# Designing a minibinder against an RNA polymerase sigma subunit

The surface this binder covers is a stretch of helices on RNA polymerase subunit sigma from a Planctomycetota bacterium, where aromatic and aliphatic side chains mingle with charged ones. The binder has 67 residues, with two helices joined by a loop.

Target sequence: MEKDKLSNAILVLRCQRRDEAAFRELVNRWHEKLYYYLRRIIENENAVWDVLQETWLAVFQNIRKLKDPRKFPAWLYRIGHNKAVSLLRKENKYIQMTDEQAVDCCENNITVEVDKEKAQLVHELLGKLKLAHREVLTLYFLEGFSIKETAEIIGASEGTVKSRMYYAKHKLRETLKGADDVRIKRD

Starting binder: NDDDTGLSPEEKAYLRRLVKKFLGENRDRIERAYEEAMYKSEYVTDEQFSRFLDWVFNLGDDSFLDQ

Modelled complex:
Amino acid sequence: MEKDKLSNAILVLRCQRRDEAAFRELVNRWHEKLYYYLRRIIENENAVWDVLQETWLAVFQNIRKLKDPRKFPAWLYRIGHNKAVSLLRKENKYIQMTDEQAVDCCENNITVEVDKEKAQLVHELLGKLKLAHREVLTLYFLEGFSIKETAEIIGASEGTVKSRMYYAKHKLRETLKGADDVRIKRD
Amino acid sequence: NDDDTGLSPEEKAYLRRLVKKFLGENRDRIERAYEEAMYKSEYVTDEQFSRFLDWVFNLGDDSFLDQ
């Protein structure tokens, strides 16, 4: 169906004219996808909602500056990414002491159960990665952005995105090799 | 450092109320949908999950990283 792709660019143009119904529809269309992405990079659930609110406010205030309506998804995610990074830097003071605690797979004895649903396995693997690696895999594989769009969203070169993906794959495969001593069941 | 939005203070206040309204109306539903997505293939397609897993296990093509 071509309706959704055509209507996305039209919604952006209507938002540039301050059409309230278009704002609501744009939020309804993208809010869940953006929430999913931000939950991958921000641990505190209430902080995700604060970032979401600031992101959508910035989008609505600045949508007239978006010259190409077809770039709205990457533009939205870049704003969200920048707000999330800003938040994480402000929290660095007490999050620094949690680098080993919460977000990284420094525990080598984590077991991966292969007979889980694909969704469960994917999210466990992503949970073993540092933020920089987790976000590029989420954007590329799970949100469906291209390498170029992913680079635009995170404010890095395409080469940086590719090297982060390479490093993430290597890290995940090291983790899985460490689990080889555990029987992996085929369904 | 000027505000390049071109919006009056009234317009900014209006947009802030609008955002709070739209986000607040669906917060509980979206949080529940997210929790379900962590365990089921409804938010992200099974194909997307499979592409990720194939890539991790070297069953997929990663030539996109070489070019």
């Amino acid at each position: 169906m071509e309706k959704d792709k055509l209507s996305n660019a039209i919604l952006v143009l209507r938002c540039q004219r301050r059409d309230e119904a278009a704002f609501r529809e744009l939020v309804n269309r993208w809010h869940e996808k953006l929430y999913y992405y931000l939950r991958r990079i921000i641990e505190n659930e209430n902080a995700v909602w604060d970032v979401l609110q600031e992101t959508w406010l910035a989008v609505f205030q600045n949508i007239r500056k978006l010259k190409d309506p077809r770039k709205f998804p990457a533009w939205l995610y870049r704003i969200g990414h920048n707000k999330a990074v800003s938040l994480l830097r402000k929290e660095n003071k007490y999050i620094q002491m949690t680098d080993e605690q919460a977000v990284d797979c420094c525990e080598n004895n984590i077991t991966v159960e292969v007979d889980k649903e694909k969704a469960q396995l994917v999210h466990e693997l992503l949970g073993k990665l540092k933020l920089a690696h987790r976000e590029v895999l989420t954007l590329y594989f799970l949100e469906g952005f291209s390498i170029k769009e992913t680079a635009e969203i995170i404010g890095a070169s395409e080469g940086t995105v590719k090297s982060r993906m390479y490093y993430a794959k290597h890290k995940l495969r090291e983790t899985l090799k460490g689990a080889d001593d555990v029987r992996i069941k085929r369904d | 450092n000027d505000d390049d939005t071109g919006l009056s203070p009234e317009e900014k206040a209006y947009l802030r109320r609008l955002v709070k309204k739209f986000l607040g109306e669906n917060r509980d539903r979206i949080e529940r949908a997210y929790e379900e997505a962590m365990y089921k293939s409804e938010y992200v397609t099974d194909e997307q999950f499979s592409r990720f897993l194939d890539w991790v296990f070297n069953l997929g093509d990663d030539s996109f990283l070489d070019q």

All structures and effects here are computed by a prediction model, and none is measured. Each round makes substitutions in the incumbent, the best binder so far. Because they come in groups, explanations are inferences.

## The two helices and their target patches

Round 1 combines L7Y + E25D + Y34R + F52Y. Binder Leu7 touches target Gln61, Glu25 pairs with target Arg24, Tyr34 lies against target Tyr35, Tyr36 and Arg39, and Phe52 fills a hydrophobic pocket lined by target Val122, Leu125, Leu126, Leu137 and Phe141. Predicted binding is much weaker. No reliable pose emerges, so a buried hydroxyl at 52 and the lost ring at 34 are only suspects.

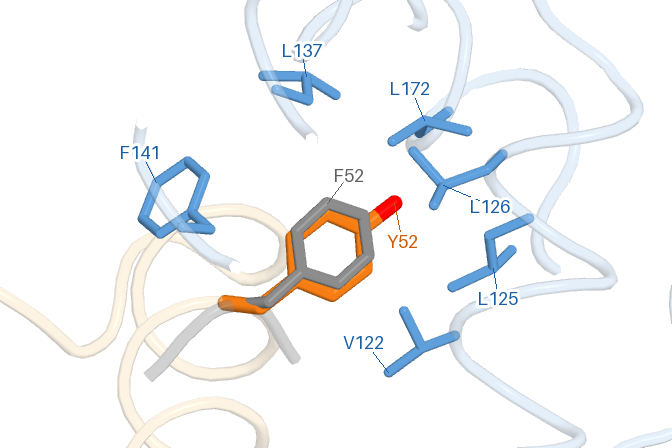
F52Y beside target Val122, Leu125, Leu126, Leu137 and Phe141, with the old side chain gray, the new one orange and target residues blue. Throughout, dashed lines are the polar contacts of just the one model drawn; the discussion ignores those that don't recur across predictions.

Round 2 tries K40T + F49L. Binder Lys40 grazes target Ala119, while Phe49 rests on target Ala119, Val122, His123 and Leu142. Predicted affinity increases, and this design becomes the incumbent. Thr40 remains peripheral, Leu49 packs against target Lys118, Ala119 and Val122, and binder Met38 gains a backbone hydrogen bond to target Gln120. The smaller leucine may let neighbouring residues settle closer.

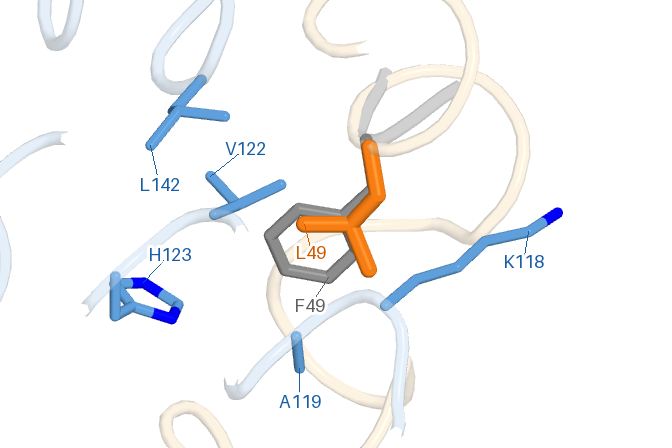
F49L with target Lys118, Ala119, Val122, His123 and Leu142.

In round 3, R16S + V19E alters the first helix, where Arg16 leans on target Leu57 and Val19 nestles among target Gln53, Trp56 and Phe60. Predicted binding is weaker. Ser16 makes no lasting contact, and Glu19 hydrogen bonds to the target's Leu57 backbone but leaves Phe60. A carboxylate is probably costly to bury beside these rings.

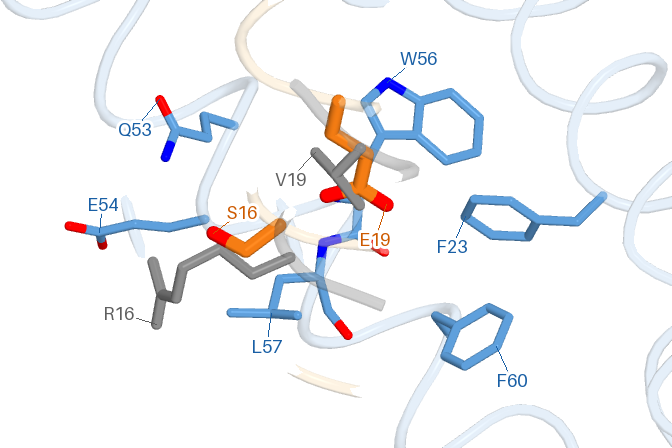
V19E + R16S with target Gln53, Trp56, Leu57 and Phe60.

Round 4 brings L7V + R27F. Leu7 contacts target Gln61, and Arg27 lies on target Trp49 while hydrogen bonding to target Asn46. Predicted affinity is essentially unchanged, so the incumbent stays. Both replacements keep the packing, which suggests the lost Asn46 bond is dispensable.

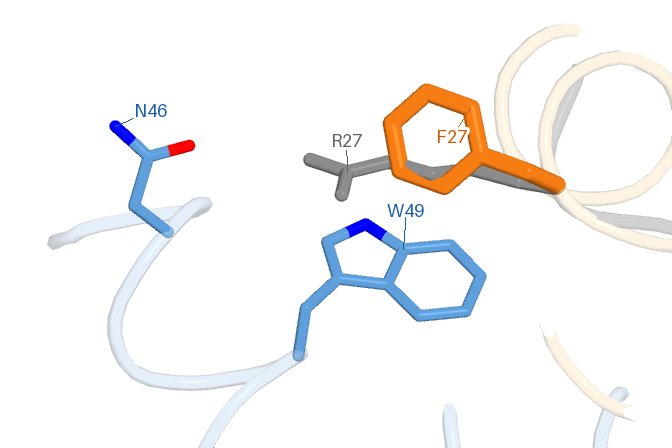
R27F with target Asn46 and Trp49.

Round 5 makes two conservative substitutions, F22Y + E31D. Phe22 covers target Phe23, Arg24 and Val27, while Glu31, though near the like-charged target Glu45, packs against and hydrogen bonds to target Trp49. Predicted affinity decreases. Tyr22 loses Val27, and the shorter Asp31 loses Trp49 while staying near Glu45, apparently keeping the repulsion without the benefit.

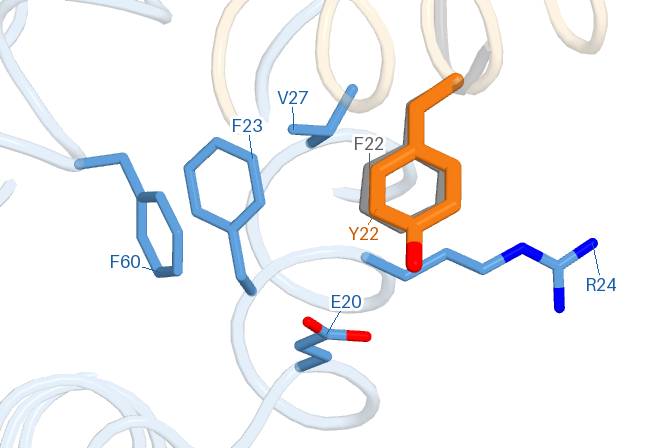
F22Y with target Phe23, Arg24 and Val27.

Round 6 applies R16I + R27T + F52R + L53A. The two arginines touch target Leu57 and Trp49 respectively, Phe52 occupies its pocket, and Leu53 meets target Lys118, Leu121 and Val122. Predicted binding is far weaker. Ile16 and Thr27 keep those partners, but Arg52 finds no stable contact and Ala53 hardly reaches Val122. Stripping two hydrophobic side chains from the second helix is the likely cause.

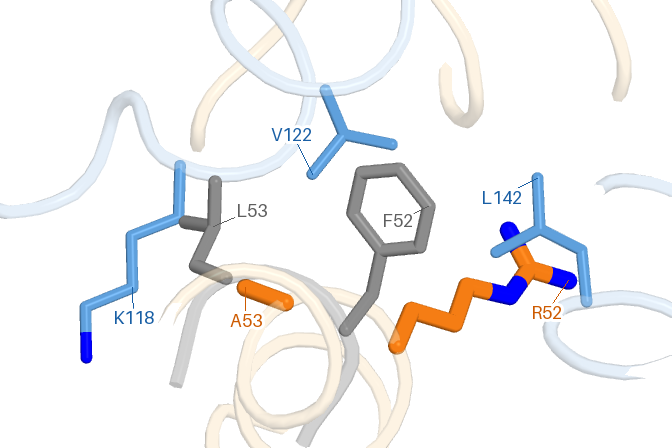
F52R + L53A near target Lys118, Val122 and Leu142, with the old binder overlaid on the new pose.

## The connecting loop and its flanks

Round 7 introduces Y14H + E36L + Y43L + D66N. Tyr14 hydrogen bonds to target Glu20, and loop residue Tyr43 touches target Glu32, Lys33 and Tyr36 and bonds to target Glu143. Binder Glu36 and Asp66 make little or no contact. Predicted binding is stronger, giving a new incumbent. His14 keeps its bond, Leu43 retains Glu32 and Tyr36, and binder Ala33 and Ala37 now reach those same two target residues, perhaps because leucine leaves more room. Leu36 and Asn66 stay clear of the target, though indirect effects are possible.

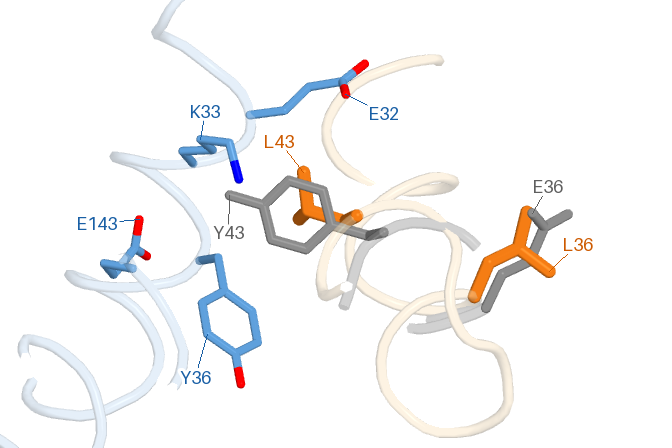
Y43L + E36L with target Glu32, Lys33, Tyr36 and Glu143.

Round 8 tests Y34F + V44M + Q48W + V56Q. Tyr34 hydrogen bonds to target Arg40, Val44 sits between target Tyr36 and Leu142, Gln48 bonds to the Leu142 backbone, and Val56 packs against target Leu172. Predicted affinity decreases sharply. Phe34 and Met44 preserve their packing, but the Arg40 bond disappears, Trp48 shifts to target Phe141 and Gly144, and polar Gln56 meets Leu172 and target Lys169. Losing two side-chain hydrogen bonds may explain much of the drop.

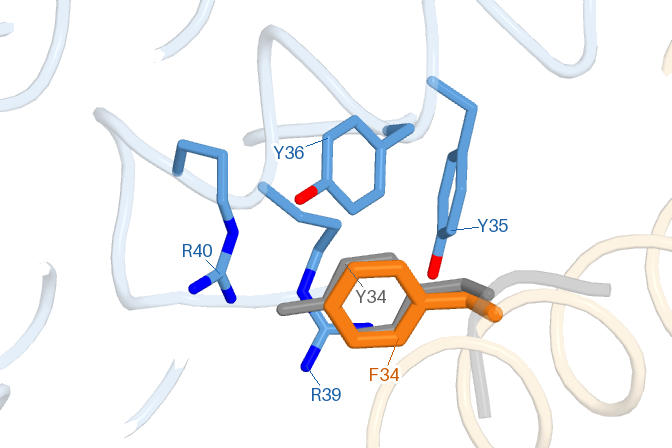
Y34F with target Tyr35, Tyr36, Arg39 and Arg40.

Round 9 groups L18K + V19S + R29H + Y39H. Leu18 touches target Glu20, Val19 lies against target Trp56 and Phe60, Arg29 binds target His31 and Glu32, and Tyr39 rests on target Gln120. The result is much weaker predicted binding. Lys18 forms a salt bridge with Glu20, His29 bonds to Glu32 and His39 keeps Gln120, but Ser19 only brushes Trp56. As in round 3, position 19 seems to need nonpolar bulk.

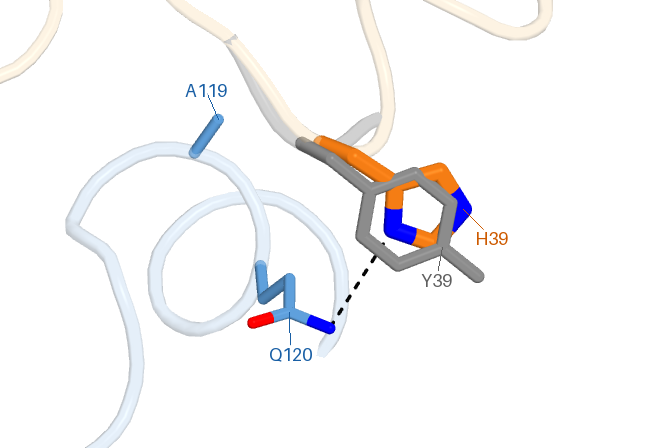
Y39H with target Ala119 and Gln120.

Round 10 uses H14R + K20R + L43Y + L49P. His14 bonds to target Glu20, Lys20 lies along target Gln53, Leu43 touches target Glu32 and Tyr36, and Leu49 meets target Lys118, Ala119 and Val122. Predicted affinity decreases. Arg14 makes a salt bridge and Tyr43 bonds to Glu32, but Arg20 and Pro49 scarcely touch the target. Proline, lacking a backbone NH, may also disturb the second helix.

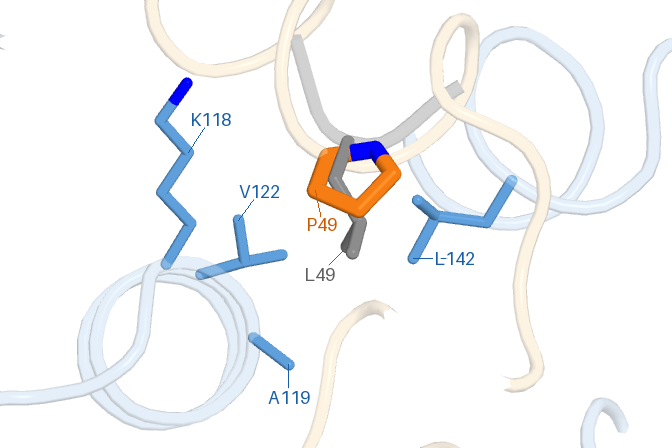
L49P with target Lys118, Ala119, Val122 and Leu142.

In round 11, the substitutions are L7F + F22I + R29S + M38Q. Leu7 contacts target Gln61, Phe22 covers target Phe23, Arg24 and Val27, Arg29 binds target His31 and Glu32, and Met38 touches target Tyr36 and His123. Predicted binding holds level, and the incumbent remains. Phe7 adds target Arg18, Ile22 keeps all three partners, Ser29 loses both bonds and Gln38 leaves Tyr36. Position 22 evidently need not be aromatic, and the exposed salt bridge at 29 may contribute little.

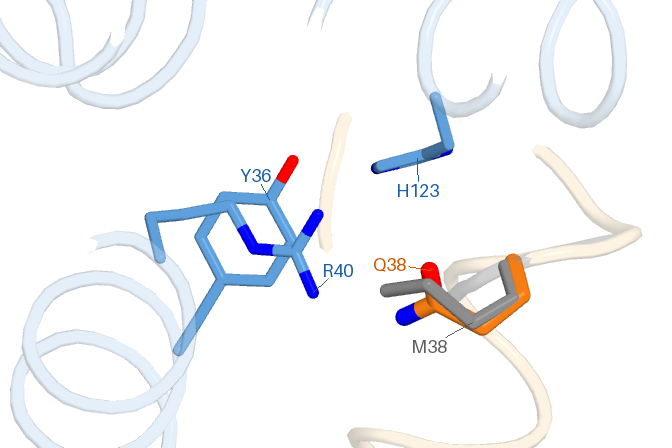
M38Q with target Tyr36, Arg40 and His123.

## Around target Val122 and Leu142

Round 12 combines K20P + E31R + L49M + L53F. Lys20 touches target Gln53, Glu31 bonds to target Trp49 near Glu45, and both leucines pack against target Lys118 and Val122. Predicted binding is weaker. Met49 and Phe53 keep the same partners, and Arg31 turns the repulsion into a salt bridge but abandons Trp49. That loss, or helix strain from Pro20, could outweigh the improved charge pairing.

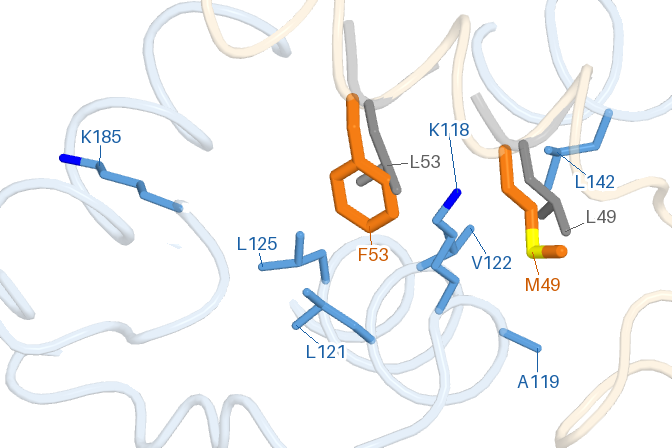
L53F + L49M with target Lys118, Ala119, Leu121 and Val122.

Round 13 pairs Q48L + F52A. Gln48 bonds to the target's Leu142 backbone, and Phe52 contacts five hydrophobic target residues. Predicted affinity decreases. Leucine cannot make that bond, and Ala52 reaches only target Phe141, probably leaving a cavity.

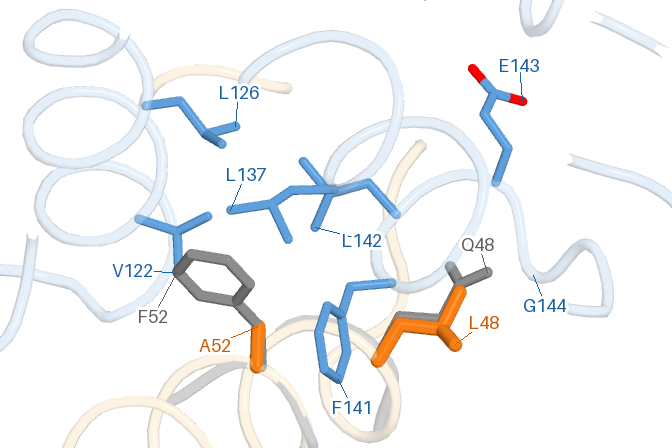
F52A + Q48L with target Val122, Leu126, Leu137, Phe141 and Leu142.

Round 14 makes D3Q + R27M + L43K + V44M. Asp3 has no regular partner, Arg27 lies on target Trp49, and Leu43 and Val44 both touch target Tyr36. Predicted binding is weaker. Gln3 stays free and both methionines keep the earlier contacts, while Lys43 trades Tyr36 for a salt bridge with target Glu32. Covering the ring may be worth more than pairing charges.

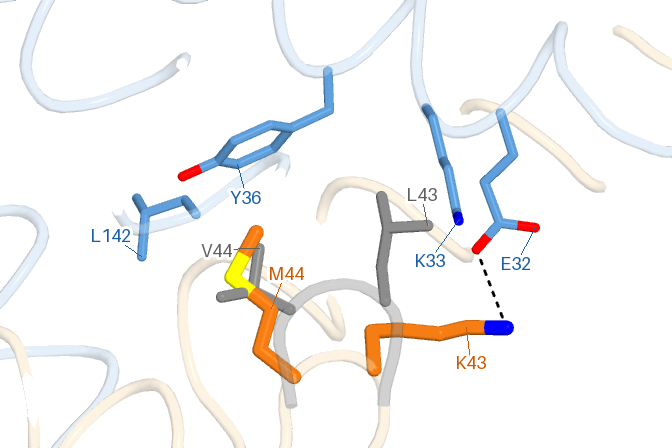
V44M + L43K with target Glu32, Lys33, Tyr36 and Leu142.

Round 15 tries L49Y + R51H. Leu49 sits by target Lys118, Ala119 and Val122, while Arg51 bonds to target Tyr140 and touches Phe141. Predicted affinity stays about the same, and neither substitution is kept. Tyr49 exchanges Lys118 for target His123 and Leu142, and His51 retains only Phe141. Position 49 can thus hold a ring, which cautions against crediting round 2 to size alone.

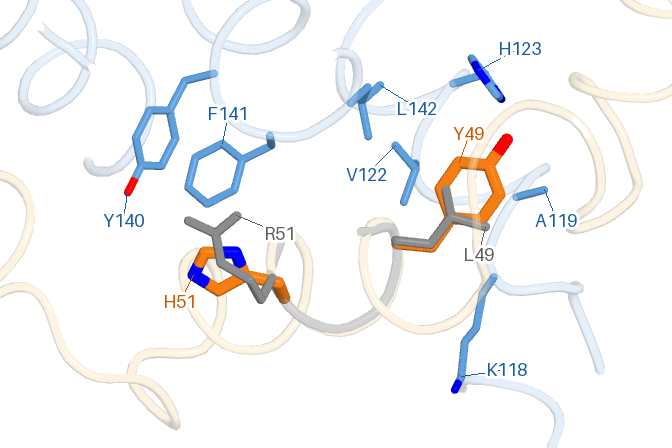
L49Y + R51H with target Val122, His123, Tyr140, Phe141 and Leu142.

## Target Trp49 and the flanking patches

Round 16 applies L7E + I30L. Leu7 rests on target Gln61, and Ile30 fits among target His31, Tyr35 and Trp49. Predicted affinity decreases. Glu7 nearly loses Gln61, whereas Leu30 keeps its partners and adds target Glu32. Charge at position 7 or the altered branching at 30 could be responsible, and the contacts do not settle which.

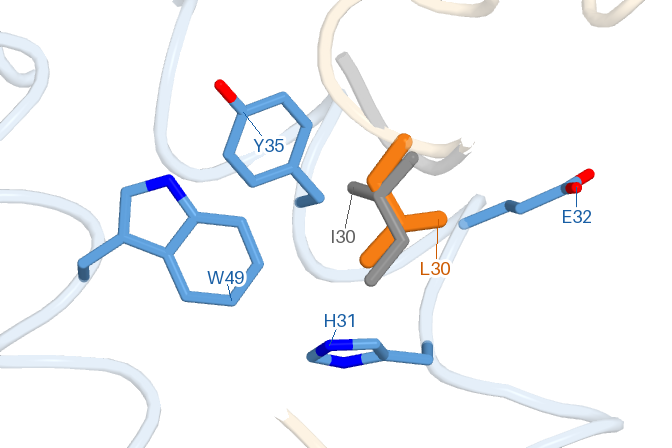
I30L with target His31, Glu32, Tyr35 and Trp49.

Round 17 brings L23Y + M38Q. Leu23 is enclosed by target Trp49, Leu52, Gln53 and Trp56, and Met38 touches target Tyr36 and His123. Predicted binding is weaker. Tyr23 adds target His31 and a hydrogen bond to Trp56, but binder Phe22 slips off target Phe23. Gln38 again leaves Tyr36, as it did in the neutral round 11, so crowding by tyrosine is the likelier cause.

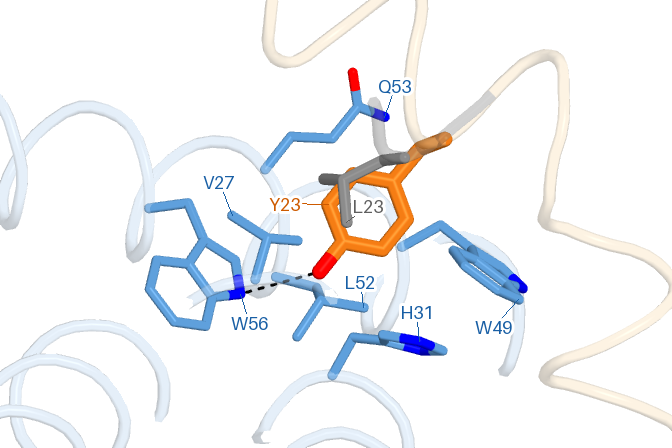
L23Y with target His31, Trp49, Leu52, Gln53 and Trp56.

Round 18 tests K12L + Y39N + S50Y + V56W. Lys12 skims target Leu57 and Gln61, Tyr39 lies on target Gln120, Ser50 bonds to target Lys118, and Val56 touches target Leu172, with a backbone bond to Arg173. Predicted affinity decreases. Leu12 packs against Gln61 and Asn39 bonds to Gln120, but Tyr50 loses the Lys118 bond, and Trp56 trades its position's former partners for target Leu125, Leu129 and Leu176. The large rings may unseat the second helix.

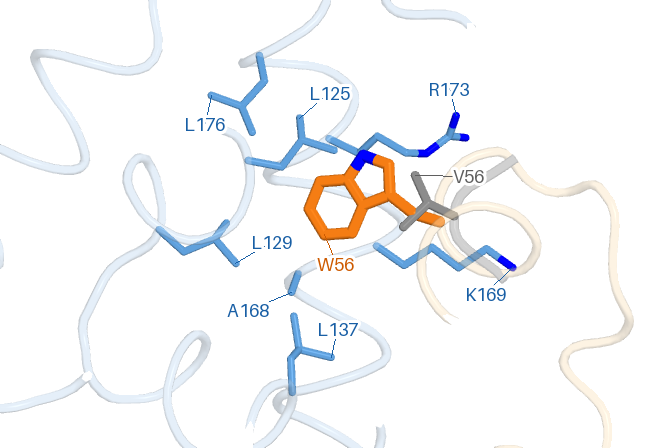
V56W with target Leu125, Leu129, Arg173 and Leu176.

## What this target wants

The best design is the round 7 incumbent, carrying Y14H + E36L + K40T + Y43L + F49L + D66N. Its predicted binding is much stronger than the starting binder's, and its modelled interface is confident.

Final binder: NDDDTGLSPEEKAHLRRLVKKFLGENRDRIERAYELAMYTSELVTDEQLSRFLDWVFNLGDDSFLNQ

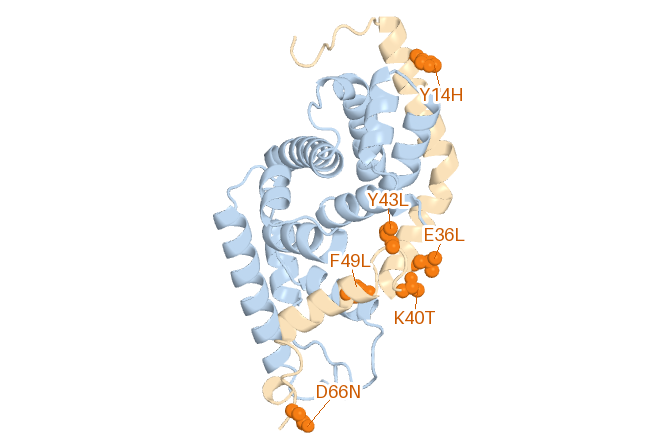
The final complex, with the target pale blue, the binder pale orange and side chains that differ from the start as orange spheres.

On the binder's first helix, the predictions favor compact hydrophobic residues at 19 and 23 against target Trp56, and phenylalanine or isoleucine at 22. They also favor keeping Ile30 and Glu31 against target Trp49, and Tyr34 with its bond to target Arg40. In the loop, they favor Leu43 and Val44 covering target Tyr36.

On the second helix, they favor Phe52 in the hydrophobic pocket, supported by Leu53 and Val56, with Gln48 bonding to the target backbone. Position 49 accommodates leucine or an aromatic ring, and positions 27, 29 and 38 allow some variation.

The predictions argue against polar residues at 19, shrinking or charging 52, much larger side chains at 23 or 56, prolines within the helices, and salt bridges gained at the expense of packing.